The target was Cysteine-rich DPF motif domain-containing protein 1, from Caenorhabditis.

Target sequence: MSDQTTSTSSEIEKPTEDPVTNEEQMIDPFIDFECHVCQMKERTLFGELKVIDGSYDSPVYFMRDPFKPPSRDRVKKPCLDDFLVLGSPCSACSQPVCMSDACSLYFGATFCAPCVSRERRRFPPQLIRGIITKYEAKQASQ

Starting minibinder sequence: MRFTKPRIHQLRHLLYIMYFKFYMRGMYRNMEKILRLLDLLERVEATGDEADKEEFRKGFEKQREEVKKIQ

In silico complex, binder last:
Amino acid sequence: MSDQTTSTSSEIEKPTEDPVTNEEQMIDPFIDFECHVCQMKERTLFGELKVIDGSYDSPVYFMRDPFKPPSRDRVKKPCLDDFLVLGSPCSACSQPVCMSDACSLYFGATFCAPCVSRERRRFPPQLIRGIITKYEAKQASQ
Amino acid sequence: MRFTKPRIHQLRHLLYIMYFKFYMRGMYRNMEKILRLLDLLERVEATGDEADKEEFRKGFEKQREEVKKIQ
Repeated sequence: MSDQTTSTSSEIEKPTEDPVTNEEQMIDPFIDFECHVCQMKERTLFGELKVIDGSYDSPVYFMRDPFKPPSRDRVKKPCLDDFLVLGSPCSACSQPVCMSDACSLYFGATFCAPCVSRERRRFPPQLIRGIITKYEAKQASQ
Repeated sequence: MRFTKPRIHQLRHLLYIMYFKFYMRGMYRNMEKILRLLDLLERVEATGDEADKEEFRKGFEKQREEVKKIQ
């Protein structure tokens, strides 16, 4: 019965080496996301999200789903359900926008509510009715 | 699937993606089913009704399968 407890000798915490240190110094991979429509804020990753059961065609603001514990199965590949996609840049104005139905929609690309409202003729009317209604109601109350 | 608020936003976005794929193929019956799923998801968000959640799960998965067929 081989029982490997000799690992205690390396206790000291002596960092093994510089490559790890360089990675730590170069990377805080999280950024400050703010939806330009509703001002929702979150610390997110930004980049391509490709997983076994789907991908986004363009970079998104995303995070691991905080309501789903990490899998301990090291052979399990990440899937879309492991992440929350919180937003993306608007394809018309480039400003960050969240996935709320009041703030953005997808039609070939992601568009924020102001851009959908301005260019409403380019979208199927039945698809955009909700976001337009919410956006125009907000504008009228100003 | 869980119907947390951030997940509901993501599911809605995925429904828009499927709508667009059907739109590009002129698959109007499937587009109408997506619009009904969007309405159902709004009802799920507002009420949390368990029967509506189950109806949504079934319809959502069926449309995901349909999208895969259009290559």

All structures and binding outcomes described here were computed predictions, and none was measured experimentally.

The first mutant was H9→S, in helix 1 of the binder, where the histidine lay against target M99 and S100. Predicted binding was essentially unchanged, so the starting sequence remained the working design. The serine reached only M99, and binder R7 stopped resting against target D81, which suggested that the lost contacts contributed little.

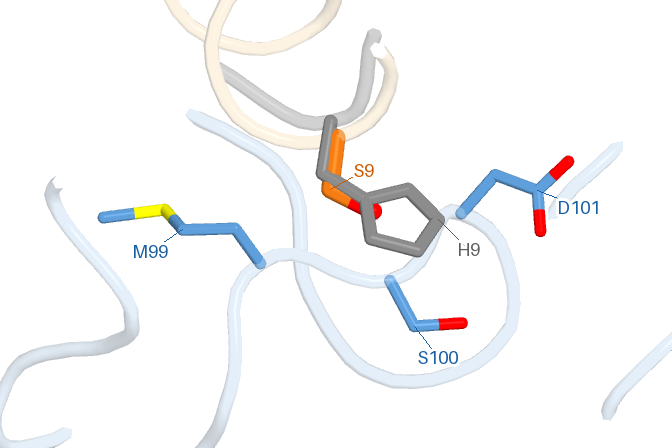
H9→S, with the old side chain in gray, the new one in orange, and target M99, S100 and D101 in blue. The close-ups each come from a single predicted structure, whose polar contacts are dashed; the discussion ignores those that don't recur across predictions.

Y23→F removed the hydroxyl from a helix 1 tyrosine that leaned on target F107 and P124. The substitution was computed to be neutral and was not kept. The phenylalanine still met F107 but not P124, and binder Y19 lost its hydrogen bond to target Q126. The ring alone seemed sufficient here.

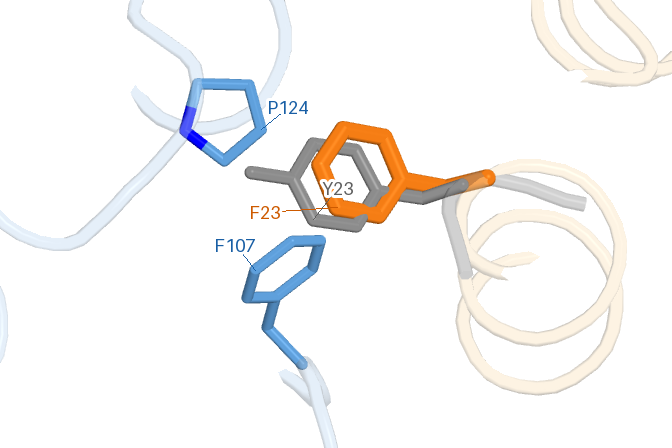
Y23→F beside target F107 and P124.

In binder helix 2, L38→N put a polar amide in place of a leucine that only grazed target L127. There was no predicted gain or loss, and the leucine stayed. The asparagine had no stable contact with the target. Elsewhere, binder R64 settled against target L80, while binder H13 let go of target Y56 and binder Y19 of target F107 and Q126, apparently at no net cost.

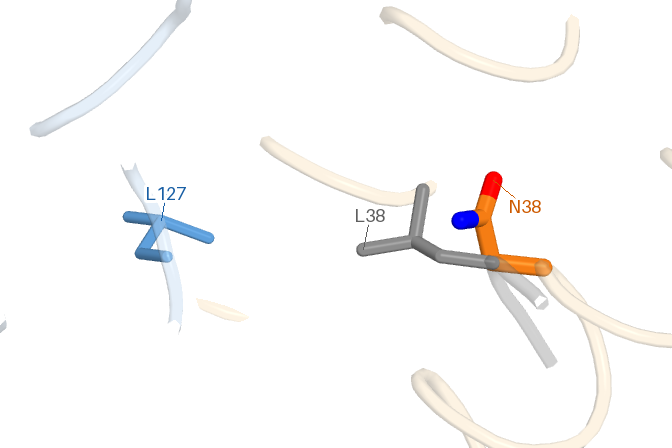
L38→N with target L127.

K62→E reversed the charge of a helix 3 residue that had no lasting contact with the target. The mutant was predicted to bind about as well as the working design and was set aside. The glutamate found no partner either, probably because the position lay too far from the interface for its charge to matter.

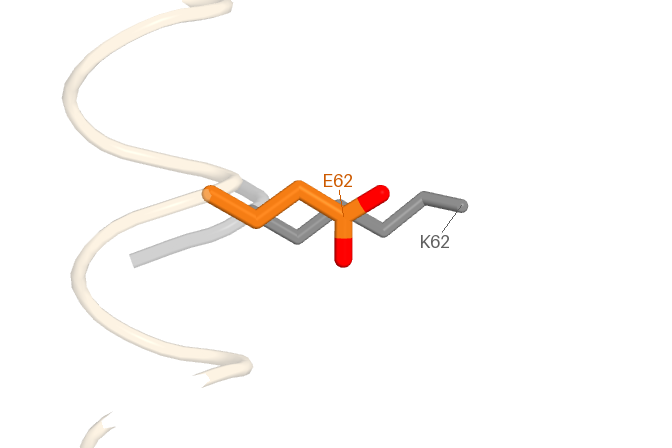
K62→E, with no target residue near enough to be drawn.

Q10→N shortened a helix 1 side chain that brushed lightly past target Y56, L80, F83, L84 and V85. This was computed to be favorable, and the mutant became the working design. The asparagine sat against L84 and V85 and hydrogen-bonded to the V85 backbone, while binder H13 gained contact with target T110. A closer fit to this strand of the target may have accounted for the gain.

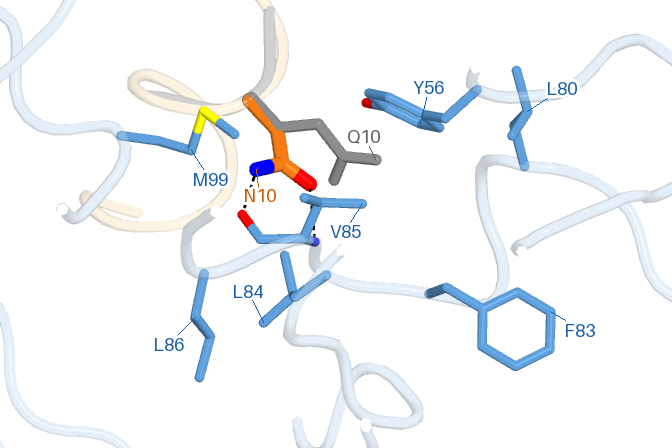
Q10→N among target residues including Y56, L80, F83, L84 and V85.

N10→M exchanged that asparagine, with its hold on target L84 and V85, for a flexible hydrophobic residue. The prediction stayed about level, and N10 was retained. Methionine gave up the backbone hydrogen bond but lay against target L80 as well as L84 and V85, and binder H13 now met target T110 through a hydrogen bond. Extra nonpolar contact plausibly made up for the missing bond to V85.

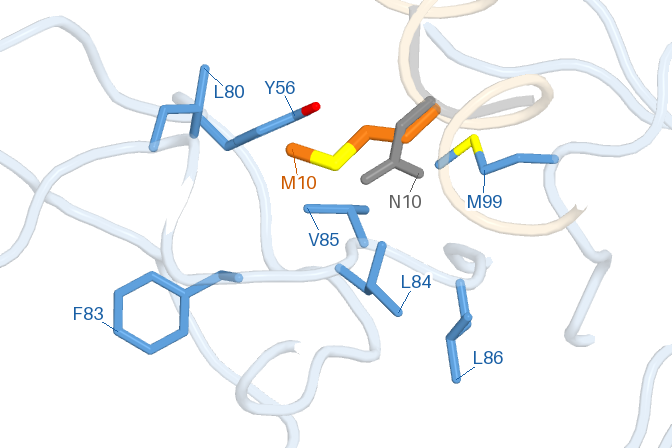
N10→M and its target neighbors, including L80, L84 and V85.

N10→D replaced the same asparagine, bonded to the backbone of target V85, with an acid of similar shape. It was computed to make little difference and was not adopted. The aspartate only skimmed target F83, L84 and V85. Binder R7 lost contacts with target F83 and L84, and binder H13 with target T110, while binder Y19 and L35 picked up target P124 and L127, respectively. The bond to V85 thus appeared dispensable, and the contacts did not explain why all of these replacements fared better than glutamine.

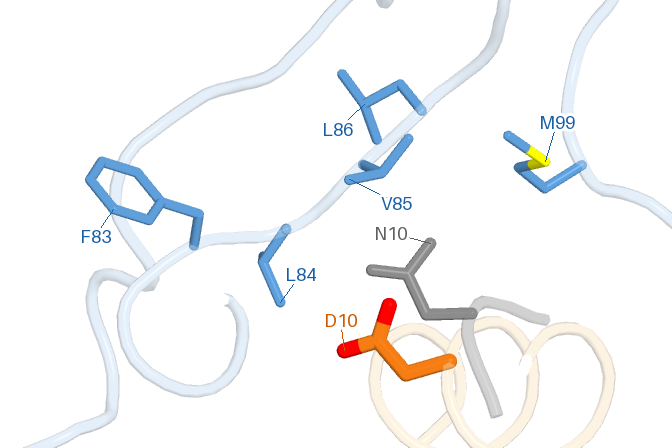
N10→D near target F83, L84, V85, L86 and M99.

In helix 3, R64→W replaced an arginine that formed a salt bridge with target D53 and a hydrogen bond to its backbone. The result was a predicted loss, so the arginine was kept. Tryptophan rested on target L80 instead, and binder R2 no longer lay against target F67. The new hydrophobic contact probably could not repay the loss of the charge pairing at D53.

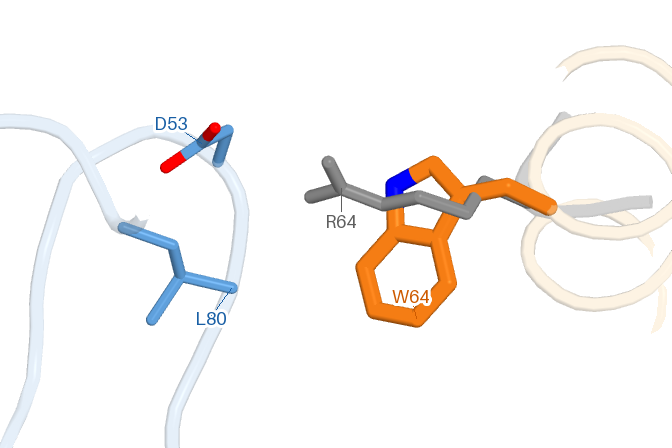
R64→W with target D53 and L80.

Y19→E introduced an acid in helix 1, where the tyrosine had contacted target F107 and L127 and hydrogen-bonded to target Q126. It was computed to be strongly unfavorable and was discarded. The binder could no longer be placed on the target reliably, so no new contacts could be read. A likely cause was the exchange of a broad ring for a charge next to nonpolar side chains, where a carboxylate would shed water with little in return.

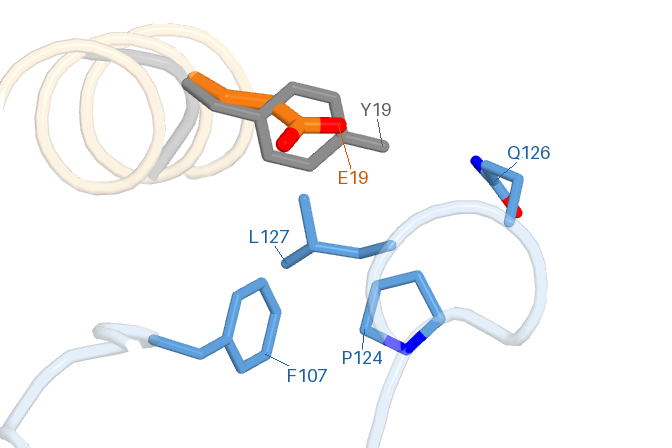
Y19→E laid onto the earlier design's pose, with target F107, P124, Q126 and L127.

F20→Y added a hydroxyl to the neighboring ring in helix 1, which lay across target Y106, F107 and G108. A predicted gain followed, and the substitution joined N10 in the working design. The tyrosine touched the same residues, while binder L14 lost contact with target Y56. These contacts did not explain the gain, although a polar tip may have suited a partly exposed edge of the site.

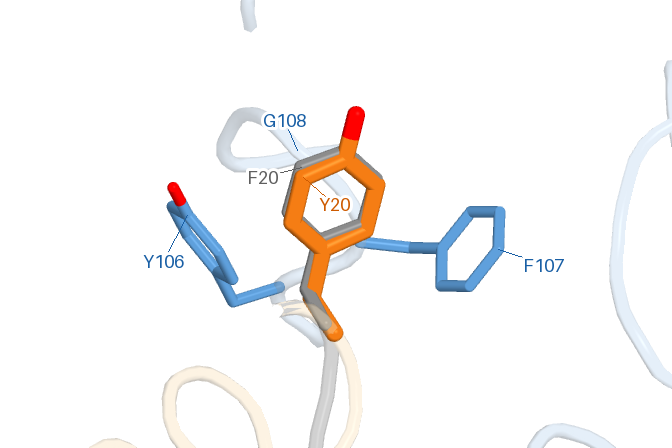
F20→Y against target Y106, F107 and G108.

In the binder's N-terminal loop, R2→F replaced an arginine that lay along target F67 and hydrogen-bonded to its backbone. Computed binding hardly moved, and the working design stood. The phenylalanine made only glancing contact with F67, and binder H13 came to rest on target Y56. The arginine's interactions seemed to matter little.

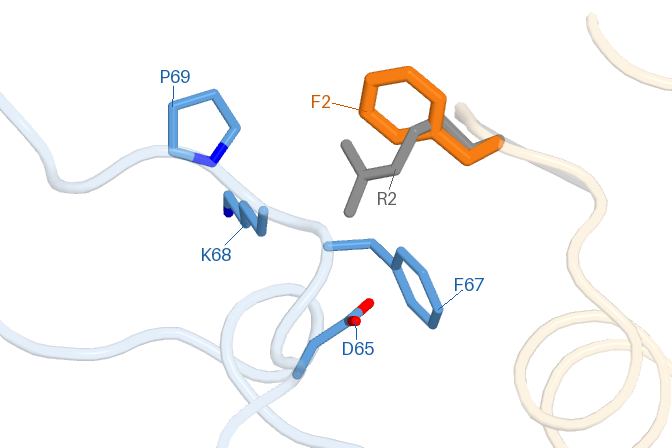
R2→F near target D65, F67, K68 and P69.

E42→D shortened an acidic side chain in helix 2 that just reached target K134. This mutant was computed to be unfavorable and was dropped. The aspartate sat close to target D101, so repulsion between the negative charges may have contributed. That inference was tentative, because binder E42 had also approached D101 in some earlier designs.

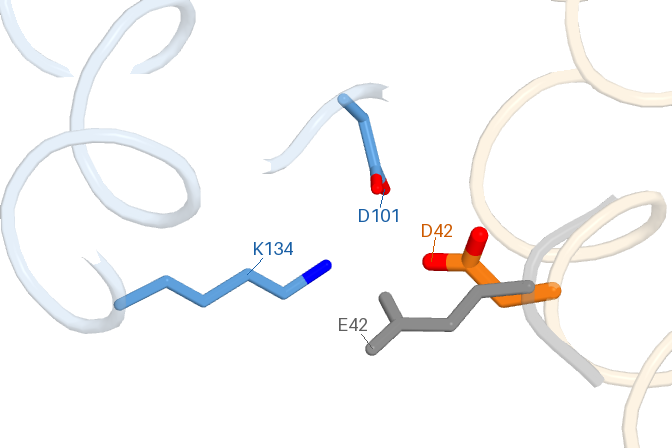
E42→D with target D101 and K134.

Y16→P placed proline within helix 1, at a tyrosine nestled against target L105, Y106 and L127. The predicted loss was large, and the mutant was not carried forward. No dependable bound arrangement emerged. Proline lacks the backbone amide hydrogen that a helix uses for its internal bonds, so it probably distorted the helix bearing most of the interface.

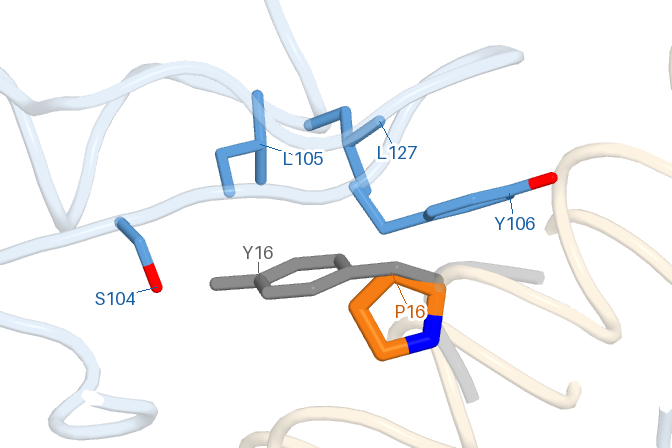
Y16→P beside target S104, L105, Y106 and L127.

R2→L put an aliphatic side chain in place of the loop arginine that touched target F67 and bonded to its backbone. The computed effect was neutral, leaving R2 in place. Leucine kept the contact with F67 without the hydrogen bond, suggesting that a nonpolar touch served about equally well.

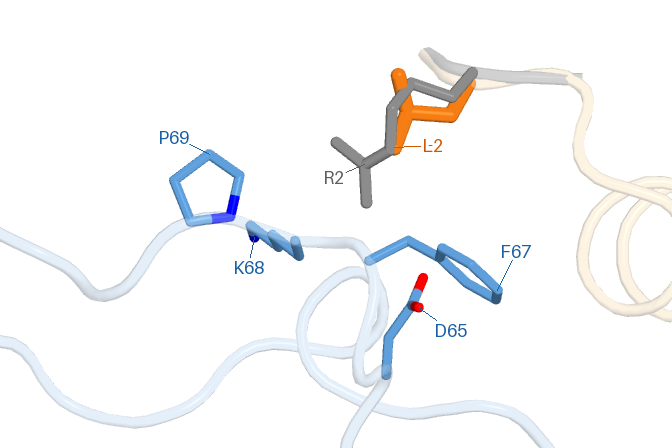
R2→L alongside target D65, F67, K68 and P69.

Y20→D swapped the helix 1 ring covering target Y106, F107 and G108 for a small acid. It was computed to be highly unfavorable, and Y20 stayed. The aspartate still touched Y106 and F107 and even hydrogen-bonded to the G108 backbone, while binder H13 gained contact with target Y56. Since phenylalanine and tyrosine both fared far better, this aromatic patch probably needed a broad, uncharged surface that a hydrogen bond could not replace.

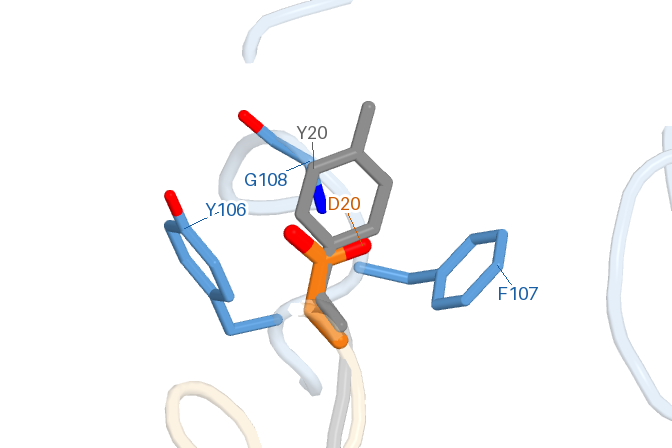
Y20→D with target Y106, F107 and G108.

Y16→Q substituted an amide for the helix 1 tyrosine that contacted target L105, Y106 and L127. This brought a predicted gain, and the mutant, carrying N10 and Y20 as well, became the working design. Glutamine gave up L127 but stayed against L105 and Y106 and added a hydrogen bond to the Y106 backbone. Binder R12 traded its salt bridge with target D101 for bonds to the backbone of target M99 and S100, and binder R2 ceased to lie against target F67. Unlike proline, glutamine suits a helix, and it plausibly helped by satisfying exposed backbone on the target strand, though the shift of R12 may also have contributed.

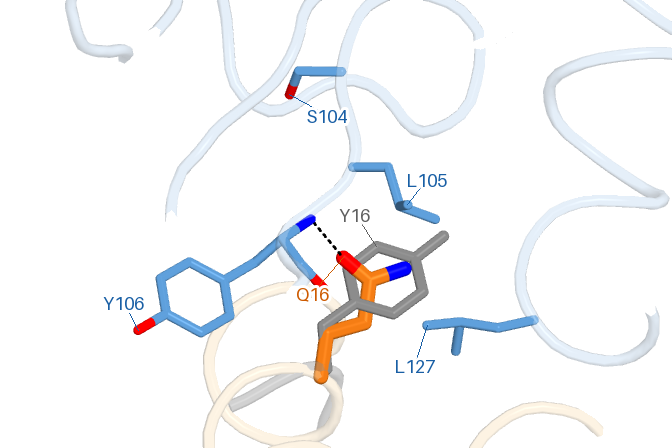
Y16→Q next to target S104, L105, Y106 and L127.

R2→M changed the loop arginine, which by then held target F67 only through a hydrogen bond to its backbone. Predicted binding was much the same, and the substitution was left out. Methionine lay against F67 without that bond. Like phenylalanine and leucine before it, it pointed to a tolerant position.

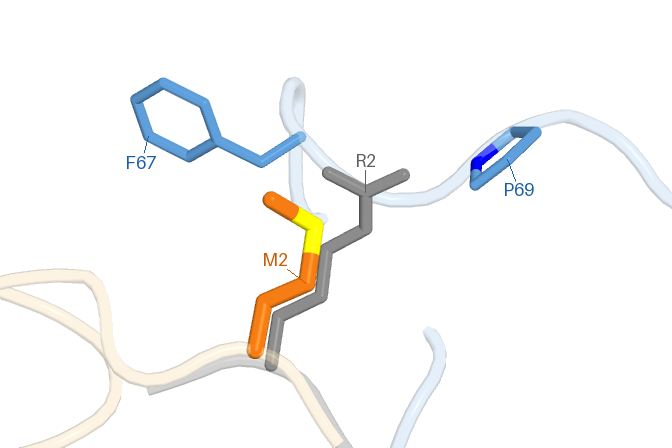
R2→M near target F67 and P69.

The best design overall was Q10→N + Y16→Q + F20→Y. It was computed to be far more favorable than the starting minibinder, and its interface was predicted with confidence.

Final sequence: MRFTKPRIHNLRHLLQIMYYKFYMRGMYRNMEKILRLLDLLERVEATGDEADKEEFRKGFEKQREEVKKIQ

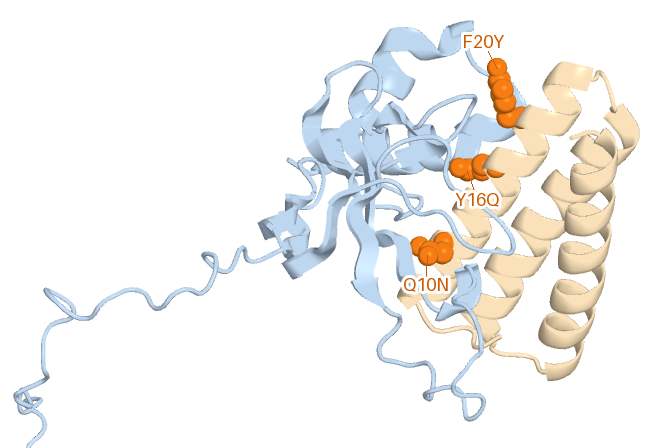
The whole final complex, with the target in pale blue, the binder in pale orange, and the side chains of Q10→N + Y16→Q + F20→Y as orange spheres.

The predictions favored a binder whose helix 1 offered aromatic rings to the target's nonpolar patch and polar side chains to its exposed backbone. Binder position 19 did well with tyrosine against target F107, P124 and L127. Position 20 called for a ring over target Y106, F107 and G108, with tyrosine preferred to phenylalanine. At binder position 16, a glutamine bonded to the backbone of target Y106 outdid the larger tyrosine. At position 10, beside target L84 and V85, asparagine was preferred to glutamine, with methionine and aspartate about as good as asparagine.

Charge pairing added support, with binder R64 at target D53 favored over tryptophan. Binder R7 paired with target D65 and D81, binder R12 bonded to the target backbone around M99, and binder H13 and I17 lay against target Y56 and Y106, although none of these latter positions was tested by substitution. Binder positions 2, 9, 23, 38 and 62 tolerated the replacements tried. The predictions went most strongly against acids at positions 19 and 20 and proline at position 16, and they also disfavored aspartate at position 42, near target D101.